# A minibinder against a bacterial DUF2796 protein

The target was a bacterial protein containing a DUF2796 domain. Its binding site was largely helical, with Val52, Val65, Gly69, Leu73 and Leu131 lying among the charged Arg68, Asp72 and Lys130, and it extended to loop residues including Pro133 and Ser134.

Target sequence: MKQLILVFSLLVLSVAAHAAKEDHIHGQALLKMSIEGDTVNYLMELPGNDVVGFEKEPETTAEIVAVRGASDLLTYNEELIIFNYDAGCNVISQKVSLHIDDEHMDFDVEGEMKCGSPSSFEALEIGLFKLFPSLTQVNVEMITANGMSEYAVTKASPFLDLK

The starting binder, 89 residues long, met this surface with a loop and its second helix.

Starting sequence: MIRSYREMTSREVYRVLKELKEEFLREAGLEGYVIPLLPYRDTDDPDEMLYRIEFVGYNGEMLARHYPGDPRVKAALEEFEEKLAELAA

Predicted complex (target, then binder):
Amino acid sequence: MKQLILVFSLLVLSVAAHAAKEDHIHGQALLKMSIEGDTVNYLMELPGNDVVGFEKEPETTAEIVAVRGASDLLTYNEELIIFNYDAGCNVISQKVSLHIDDEHMDFDVEGEMKCGSPSSFEALEIGLFKLFPSLTQVNVEMITANGMSEYAVTKASPFLDLK
Amino acid sequence: MIRSYREMTSREVYRVLKELKEEFLREAGLEGYVIPLLPYRDTDDPDEMLYRIEFVGYNGEMLARHYPGDPRVKAALEEFEEKLAELAA
Repeated sequence: MKQLILVFSLLVLSVAAHAAKEDHIHGQALLKMSIEGDTVNYLMELPGNDVVGFEKEPETTAEIVAVRGASDLLTYNEELIIFNYDAGCNVISQKVSLHIDDEHMDFDVEGEMKCGSPSSFEALEIGLFKLFPSLTQVNVEMITANGMSEYAVTKASPFLDLK
Repeated sequence: MIRSYREMTSREVYRVLKELKEEFLREAGLEGYVIPLLPYRDTDDPDEMLYRIEFVGYNGEMLARHYPGDPRVKAALEEFEEKLAELAA
């Protein structure tokens, strides 16, 4: 059971890295999440256009500041996703990678939370929508002991019911 | 007239940036949005303080791009950028 979860987590990361170009639609982010006991692991794939307003190697001082600032923001902002208060979640680590290819740029955010009361999960708010005005939808792939679920969370209704 | 960051502590710069971004959002009618500040850290490095000012300015401009031709947003942005330029001088 533990080995299957580890293998599944590696597979999720592999699929995310491999499929990032194919899932890249401006205004839409991908959130992959796994919940095991008190631990939440997540991977976000954010189009560069939604994060910094362009998708190329930064060249001007303003573009360099924007990419550096966005990377720092995405590393340290603990409200990118927000579980209901009673779940008692805290961000343990959050890392950002920037990926640039021929015509696209992505910010990949990989994180881990520990939750003091996982039996109290009720709702998840997607905080990304307030930070990135052009973002209109987050496609969520959630993996739990009960299997995999998919959701489309929109800017107009930025909440996911976990019950 | 806003004092230059060169005459301030990093904590004073952080407080001014918070006030300026909140004023911008209020004047623009965009209080539903967040203009993020980088997490506060004490620093004496003038390049770090300038970096934090420039990041706030960029995010304000990026938000305003979604309201082209809105005279309220345009006027609020111009005042915001002018005050940020004074802070950054």

All structures and outcomes here were computed, and no affinity was measured. Each round mutated the best design so far and was compared with it.

## Round 1: Glu48 to Gln and Leu63 to Gly

Predicted affinity fell with these two helix mutations, and no reliable binding mode emerged. Glu48 had formed a salt bridge with target Arg68, while Leu63 had rested on target Pro133. Removing either the charge or the hydrophobic side chain could have been responsible.

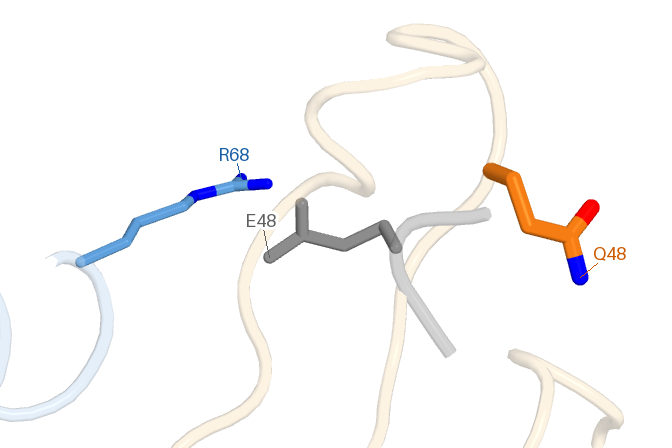
Glu48 to Gln near target Arg68, overlaid on the earlier pose, with the old side chain gray, the new one orange and target residues blue. The close-ups each come from a single predicted structure, whose polar contacts are dashed; the text goes by what most predictions agree on, which may be fewer bonds.

## Round 2: Phe55 to Val

Valine lowered predicted affinity and left the binder's placement uncertain. From the helix, Phe55 had covered target Gly69 and Leu73. Glycine leaves room for a bulky partner, and valine was probably too short to fill it.

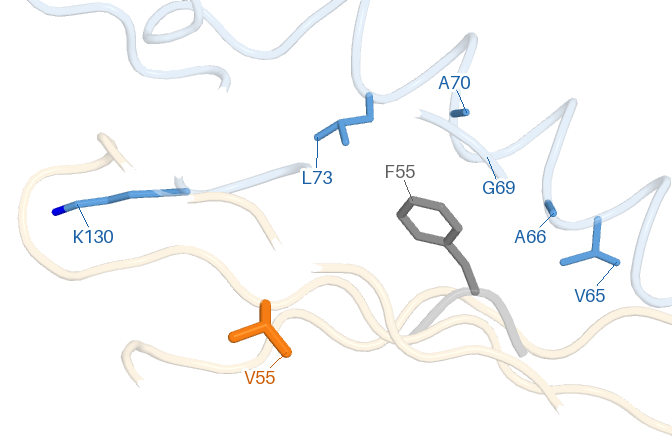
Phe55 to Val, overlaid on the earlier pose, with target Gly69 and Leu73.

## Round 3: Glu48 to Gln and Phe55 to Asp

This pair also reduced predicted affinity, yielding no dependable complex. It removed the charge that had paired with target Arg68 and introduced one where a ring had met nonpolar surface. Their separate costs were unknown.

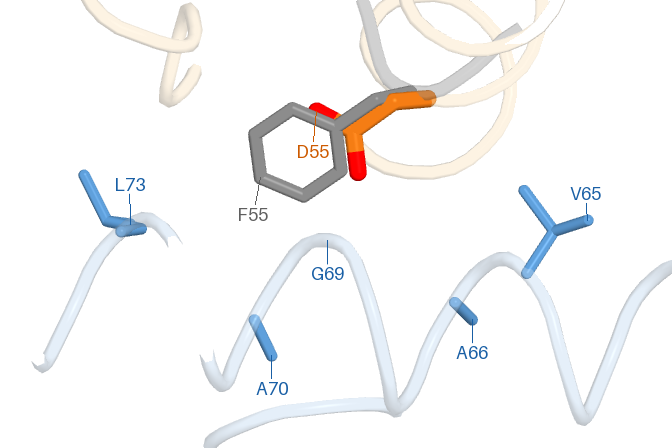
Phe55 to Asp with target Val65, Gly69 and Leu73.

## Round 4: Tyr51 to Pro

Predicted affinity dropped with proline, and the docking became doubtful. Tyr51 had lain against target Val65, Arg68 and Gly69, hydrogen bonding to Asp72 and to the backbone of Arg68 and Gly69. Proline lacks both the aromatic ring and the hydroxyl, and may also have distorted the binder's helix.

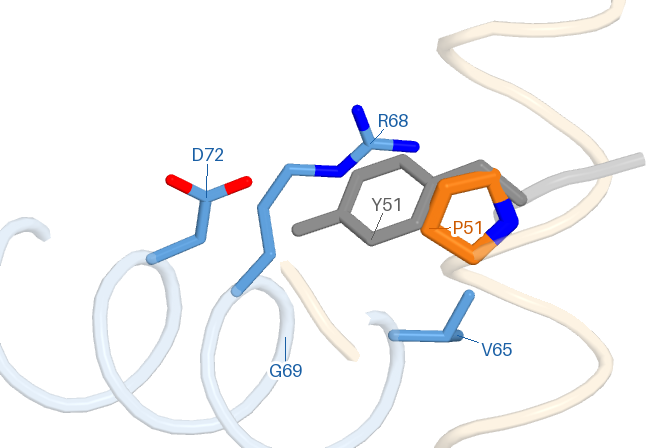
Tyr51 to Pro with target Val65, Arg68, Gly69 and Asp72.

## Round 5: Val34 to Tyr and Pro36 to Trp

Together these loop mutations lowered predicted affinity, with no trustworthy arrangement of the chains. Val34 had touched target Lys130, and Pro36 had nestled against target Leu73 and Leu131. Either large ring might have crowded the interface.

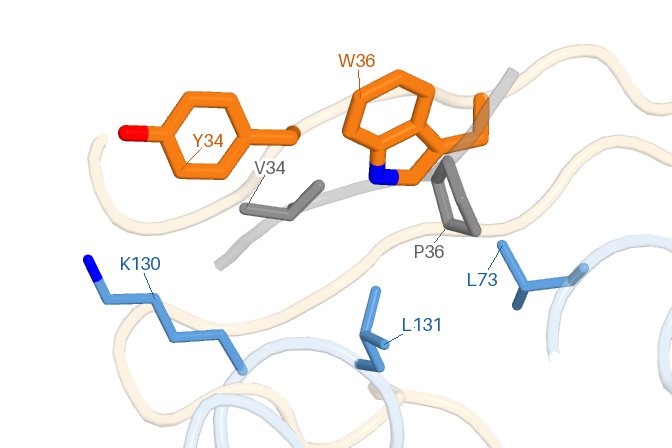
Val34 to Tyr and Pro36 to Trp, overlaid on the earlier pose, with target Leu73, Lys130 and Leu131.

## Round 6: Tyr51 to Glu

Predicted affinity fell, and the binder could not be placed reliably. Although glutamate suits a helix better than proline, it offered no ring to lay over target Gly69, and its charge may have repelled target Asp72.

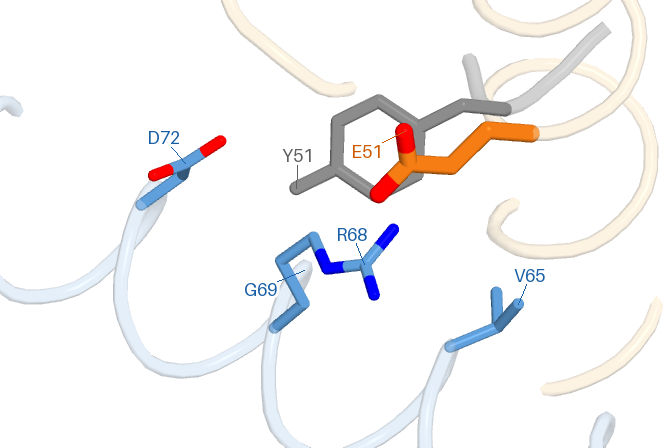
Tyr51 to Glu with target Val65, Arg68, Gly69 and Asp72.

## Round 7: Val34 to Ala and Tyr40 to Phe

Predicted affinity rose sharply, and both loop mutations were carried forward. Ala34 still touched target Lys130 and now also formed a backbone-to-backbone hydrogen bond with it. Residue 40 had no persistent target contact before or after. The loop may have settled more favorably, but neither mutation could be credited alone.

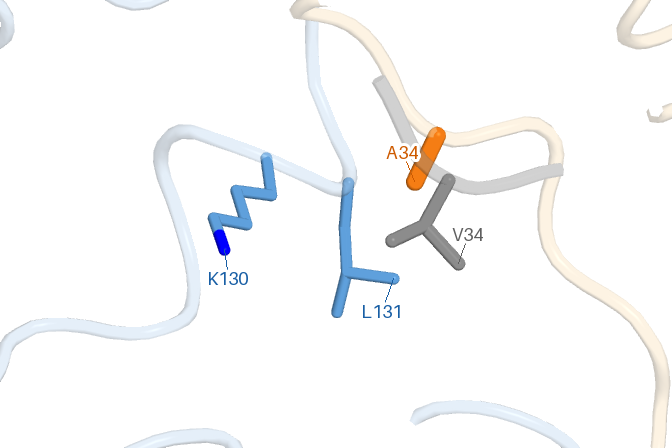
Val34 to Ala with target Lys130 and Leu131.

## Round 8: Glu54 to Val and Met62 to Val

The two valines brought a steep fall in predicted affinity and an unresolved binding mode. Glu54 had leaned on target Val65, and Met62 on target Val51 and Val52. Valine is shorter than either and less suited to a helix, so reach or helix stability may have suffered.

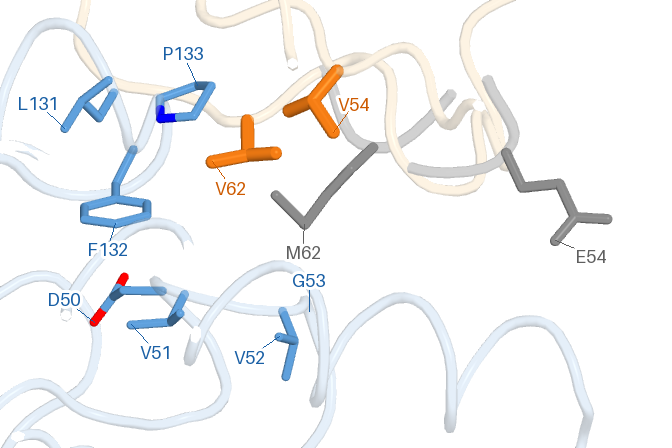
Glu54 to Val and Met62 to Val, overlaid on the earlier pose, with target Val51, Val52 and Gly53.

## Round 9: Ala34 to Gln and Pro36 to Val

Predicted affinity fell far below that of the best design so far, and the complex was poorly defined. Glutamine added length beside target Lys130, while valine removed the rigid ring that had met target Leu73 and Leu131. Either could have unsettled the loop.

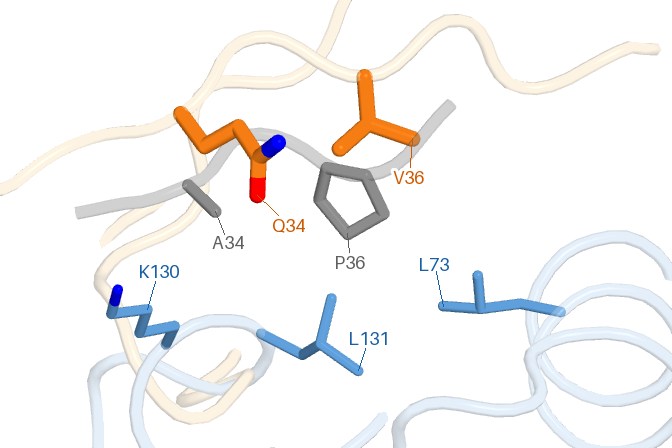
Ala34 to Gln and Pro36 to Val, overlaid on the earlier pose, with target Leu73, Lys130 and Leu131.

## Round 10: Glu48 to Arg

Reversing this charge cut predicted affinity heavily and gave no credible docking. The salt bridge partner of target Arg68 had become a likely source of repulsion. With the two falls involving Gln48, this suggested a preference for an acidic side chain.

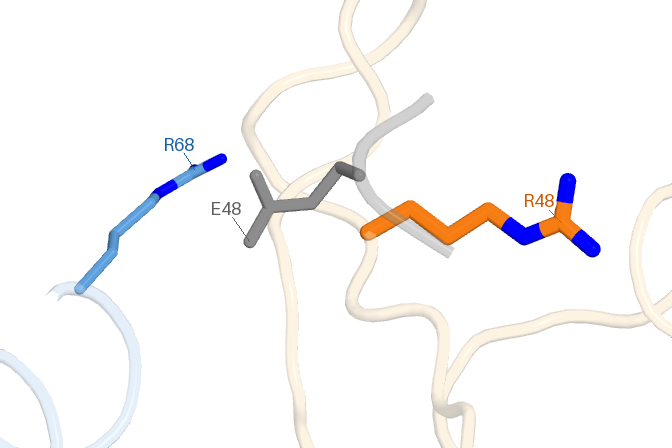
Glu48 to Arg, overlaid on the earlier pose, with target Arg68.

## Round 11: Pro36 to Lys

A large fall in predicted affinity followed, and the binder's position was again uncertain. Flexible, charged lysine replaced a compact ring facing target Leu73 and Leu131. Proline probably supplied both a nonpolar fit and a constraint on the loop.

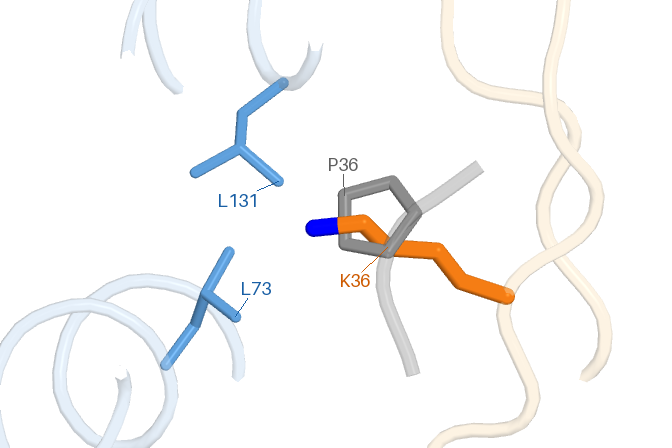
Pro36 to Lys, overlaid on the earlier pose, with target Leu73 and Leu131.

## Round 12: His66 to Gln

Predicted affinity rose greatly, and Gln66 joined the best design so far. This helix position touched target Pro133 and Ser134 both before and after, so the contacts did not explain the gain. Glutamine's flexibility or greater helix propensity may have helped.

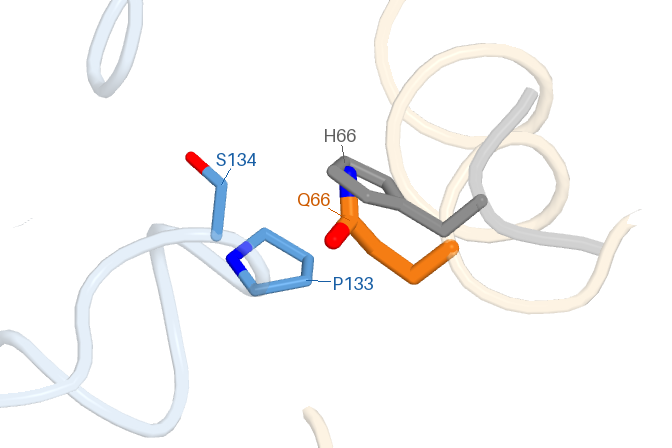
His66 to Gln with target Pro133 and Ser134.

## Round 13: Phe55 to Leu

With leucine, predicted affinity declined. Phe55 by now covered target Ala70 as well as Gly69 and Leu73, whereas Leu55 reached only the latter two. As with valine, nonpolar character seemed insufficient without the breadth of the ring.

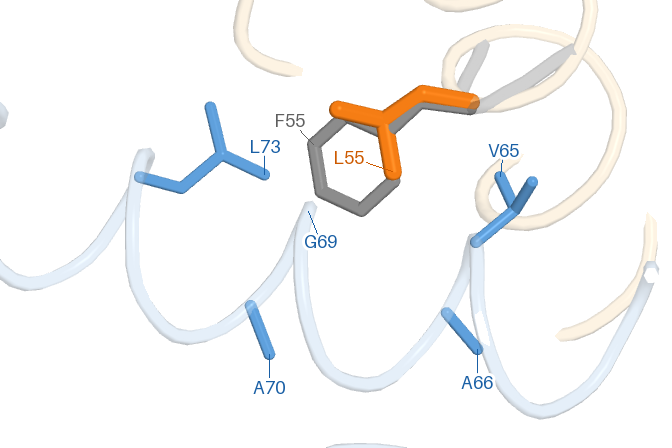
Phe55 to Leu with target Gly69, Ala70 and Leu73.

## Round 14: Tyr51 to Gln and Gln66 to Met

Predicted affinity plunged, and no convincing complex was modelled. The pair removed the ring near target Gly69 and the amide beside target Pro133 and Ser134. Earlier rounds made the loss of Tyr51 a plausible cause, but methionine's share remained unknown.

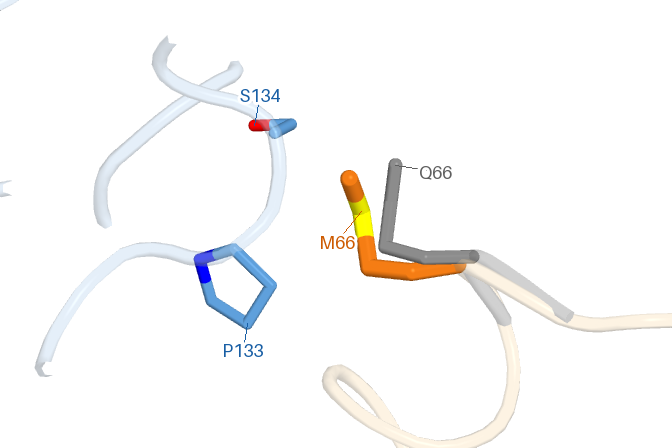
Gln66 to Met, overlaid on the earlier pose, with target Pro133 and Ser134.

## Round 15: Tyr51 to Glu

Repeated in the improved binder, this mutation caused a large fall in predicted affinity. Glu51 only grazed target Val65 and Arg68, and tyrosine's hydrogen bonds were gone. Binder Glu48 also lost its salt bridge, while binder Leu38 traded contact with target Leu73 for Gly69. Tyr51 therefore appeared to hold neighboring contacts in place too.

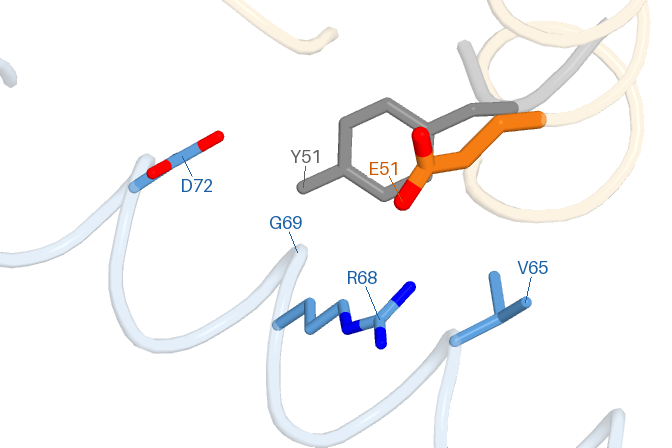
Tyr51 to Glu with target Val65, Arg68, Gly69 and Asp72.

## Round 16: Phe55 to Asn

Predicted affinity fell with asparagine. The small polar side chain merely brushed target Gly69 and no longer met Ala70 or Leu73. Binder Tyr33 also lost its packing against target Pro133 and Lys155 and its hydrogen bond to Lys155, suggesting that the disturbance spread to the loop.

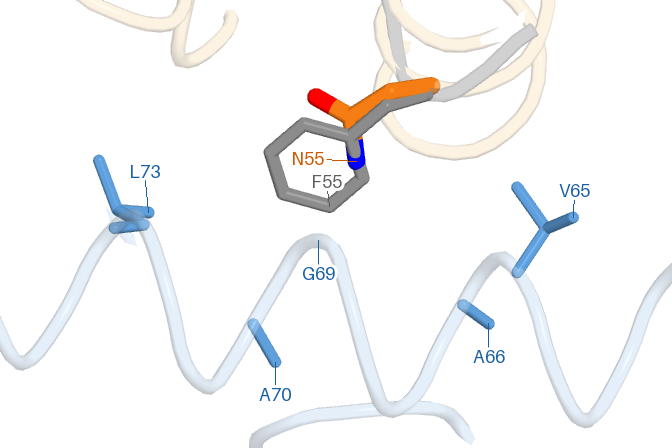
Phe55 to Asn with target Gly69, Ala70 and Leu73.

## Round 17: Met8 to Leu and Ala34 to Val

Predicted affinity held about level, and these loop mutations were not kept. Neither residue at position 8 engaged the target consistently. Val34 retained the packing and backbone hydrogen bond with target Lys130 and added contact with Leu131. That bond thus did not require alanine, which cautioned against assigning round 7's gain to Ala34 alone.

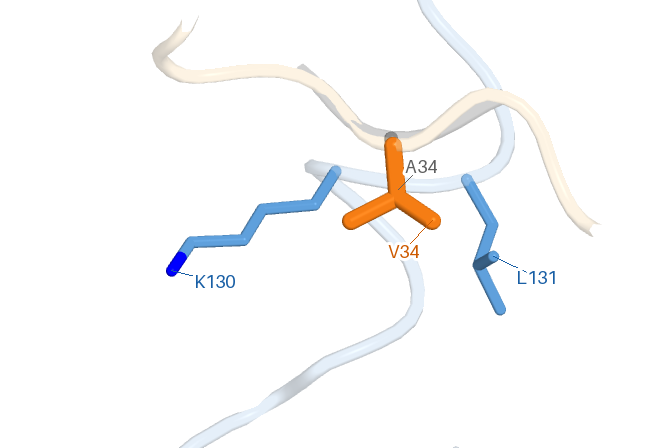
Ala34 to Val with target Lys130 and Leu131.

## The resulting design

The best design overall came from round 12 and carried Val34 to Ala, Tyr40 to Phe and His66 to Gln. Its predicted affinity was far above the starting binder's, and its interface was modelled with confidence.

Final sequence: MIRSYREMTSREVYRVLKELKEEFLREAGLEGYAIPLLPFRDTDDPDEMLYRIEFVGYNGEMLARQYPGDPRVKAALEEFEEKLAELAA

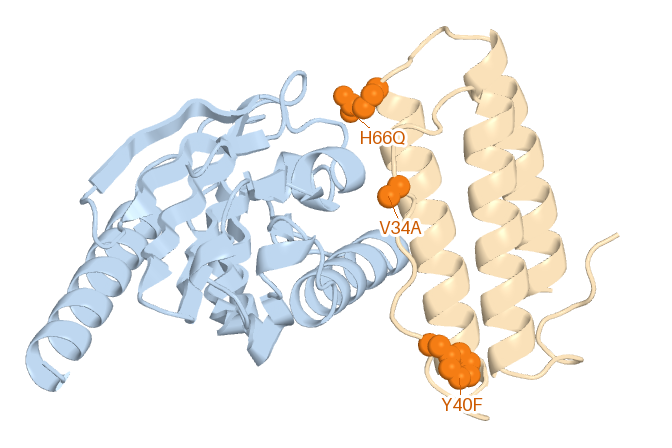
The final complex, with the target pale blue, the binder pale orange and side chains that differ from the start as orange spheres.

## What this target wants from a binder

The predictions favored two aromatic residues against the target helix containing Gly69: Tyr51, which combined packing with hydrogen bonds, and Phe55, which covered nonpolar surface. They also favored acidic Glu48 opposite target Arg68, rigid Pro36 against target Leu73 and Leu131, and glutamine over histidine at binder position 66.

Alanine and valine both appeared acceptable at binder position 34, beside target Lys130. The Phe40 mutation, like the falls involving Glu54, Met62 and Leu63, was never assessed in isolation. Binder Tyr33, Leu38, Pro39 and Tyr58 also lined the interface but went untested.

The predictions argued against smaller or polar replacements for either aromatic anchor, a positive charge facing target Arg68, and lysine in place of Pro36. Longer side chains at binder position 34 fared poorly too, though only in combination with the loss of that proline.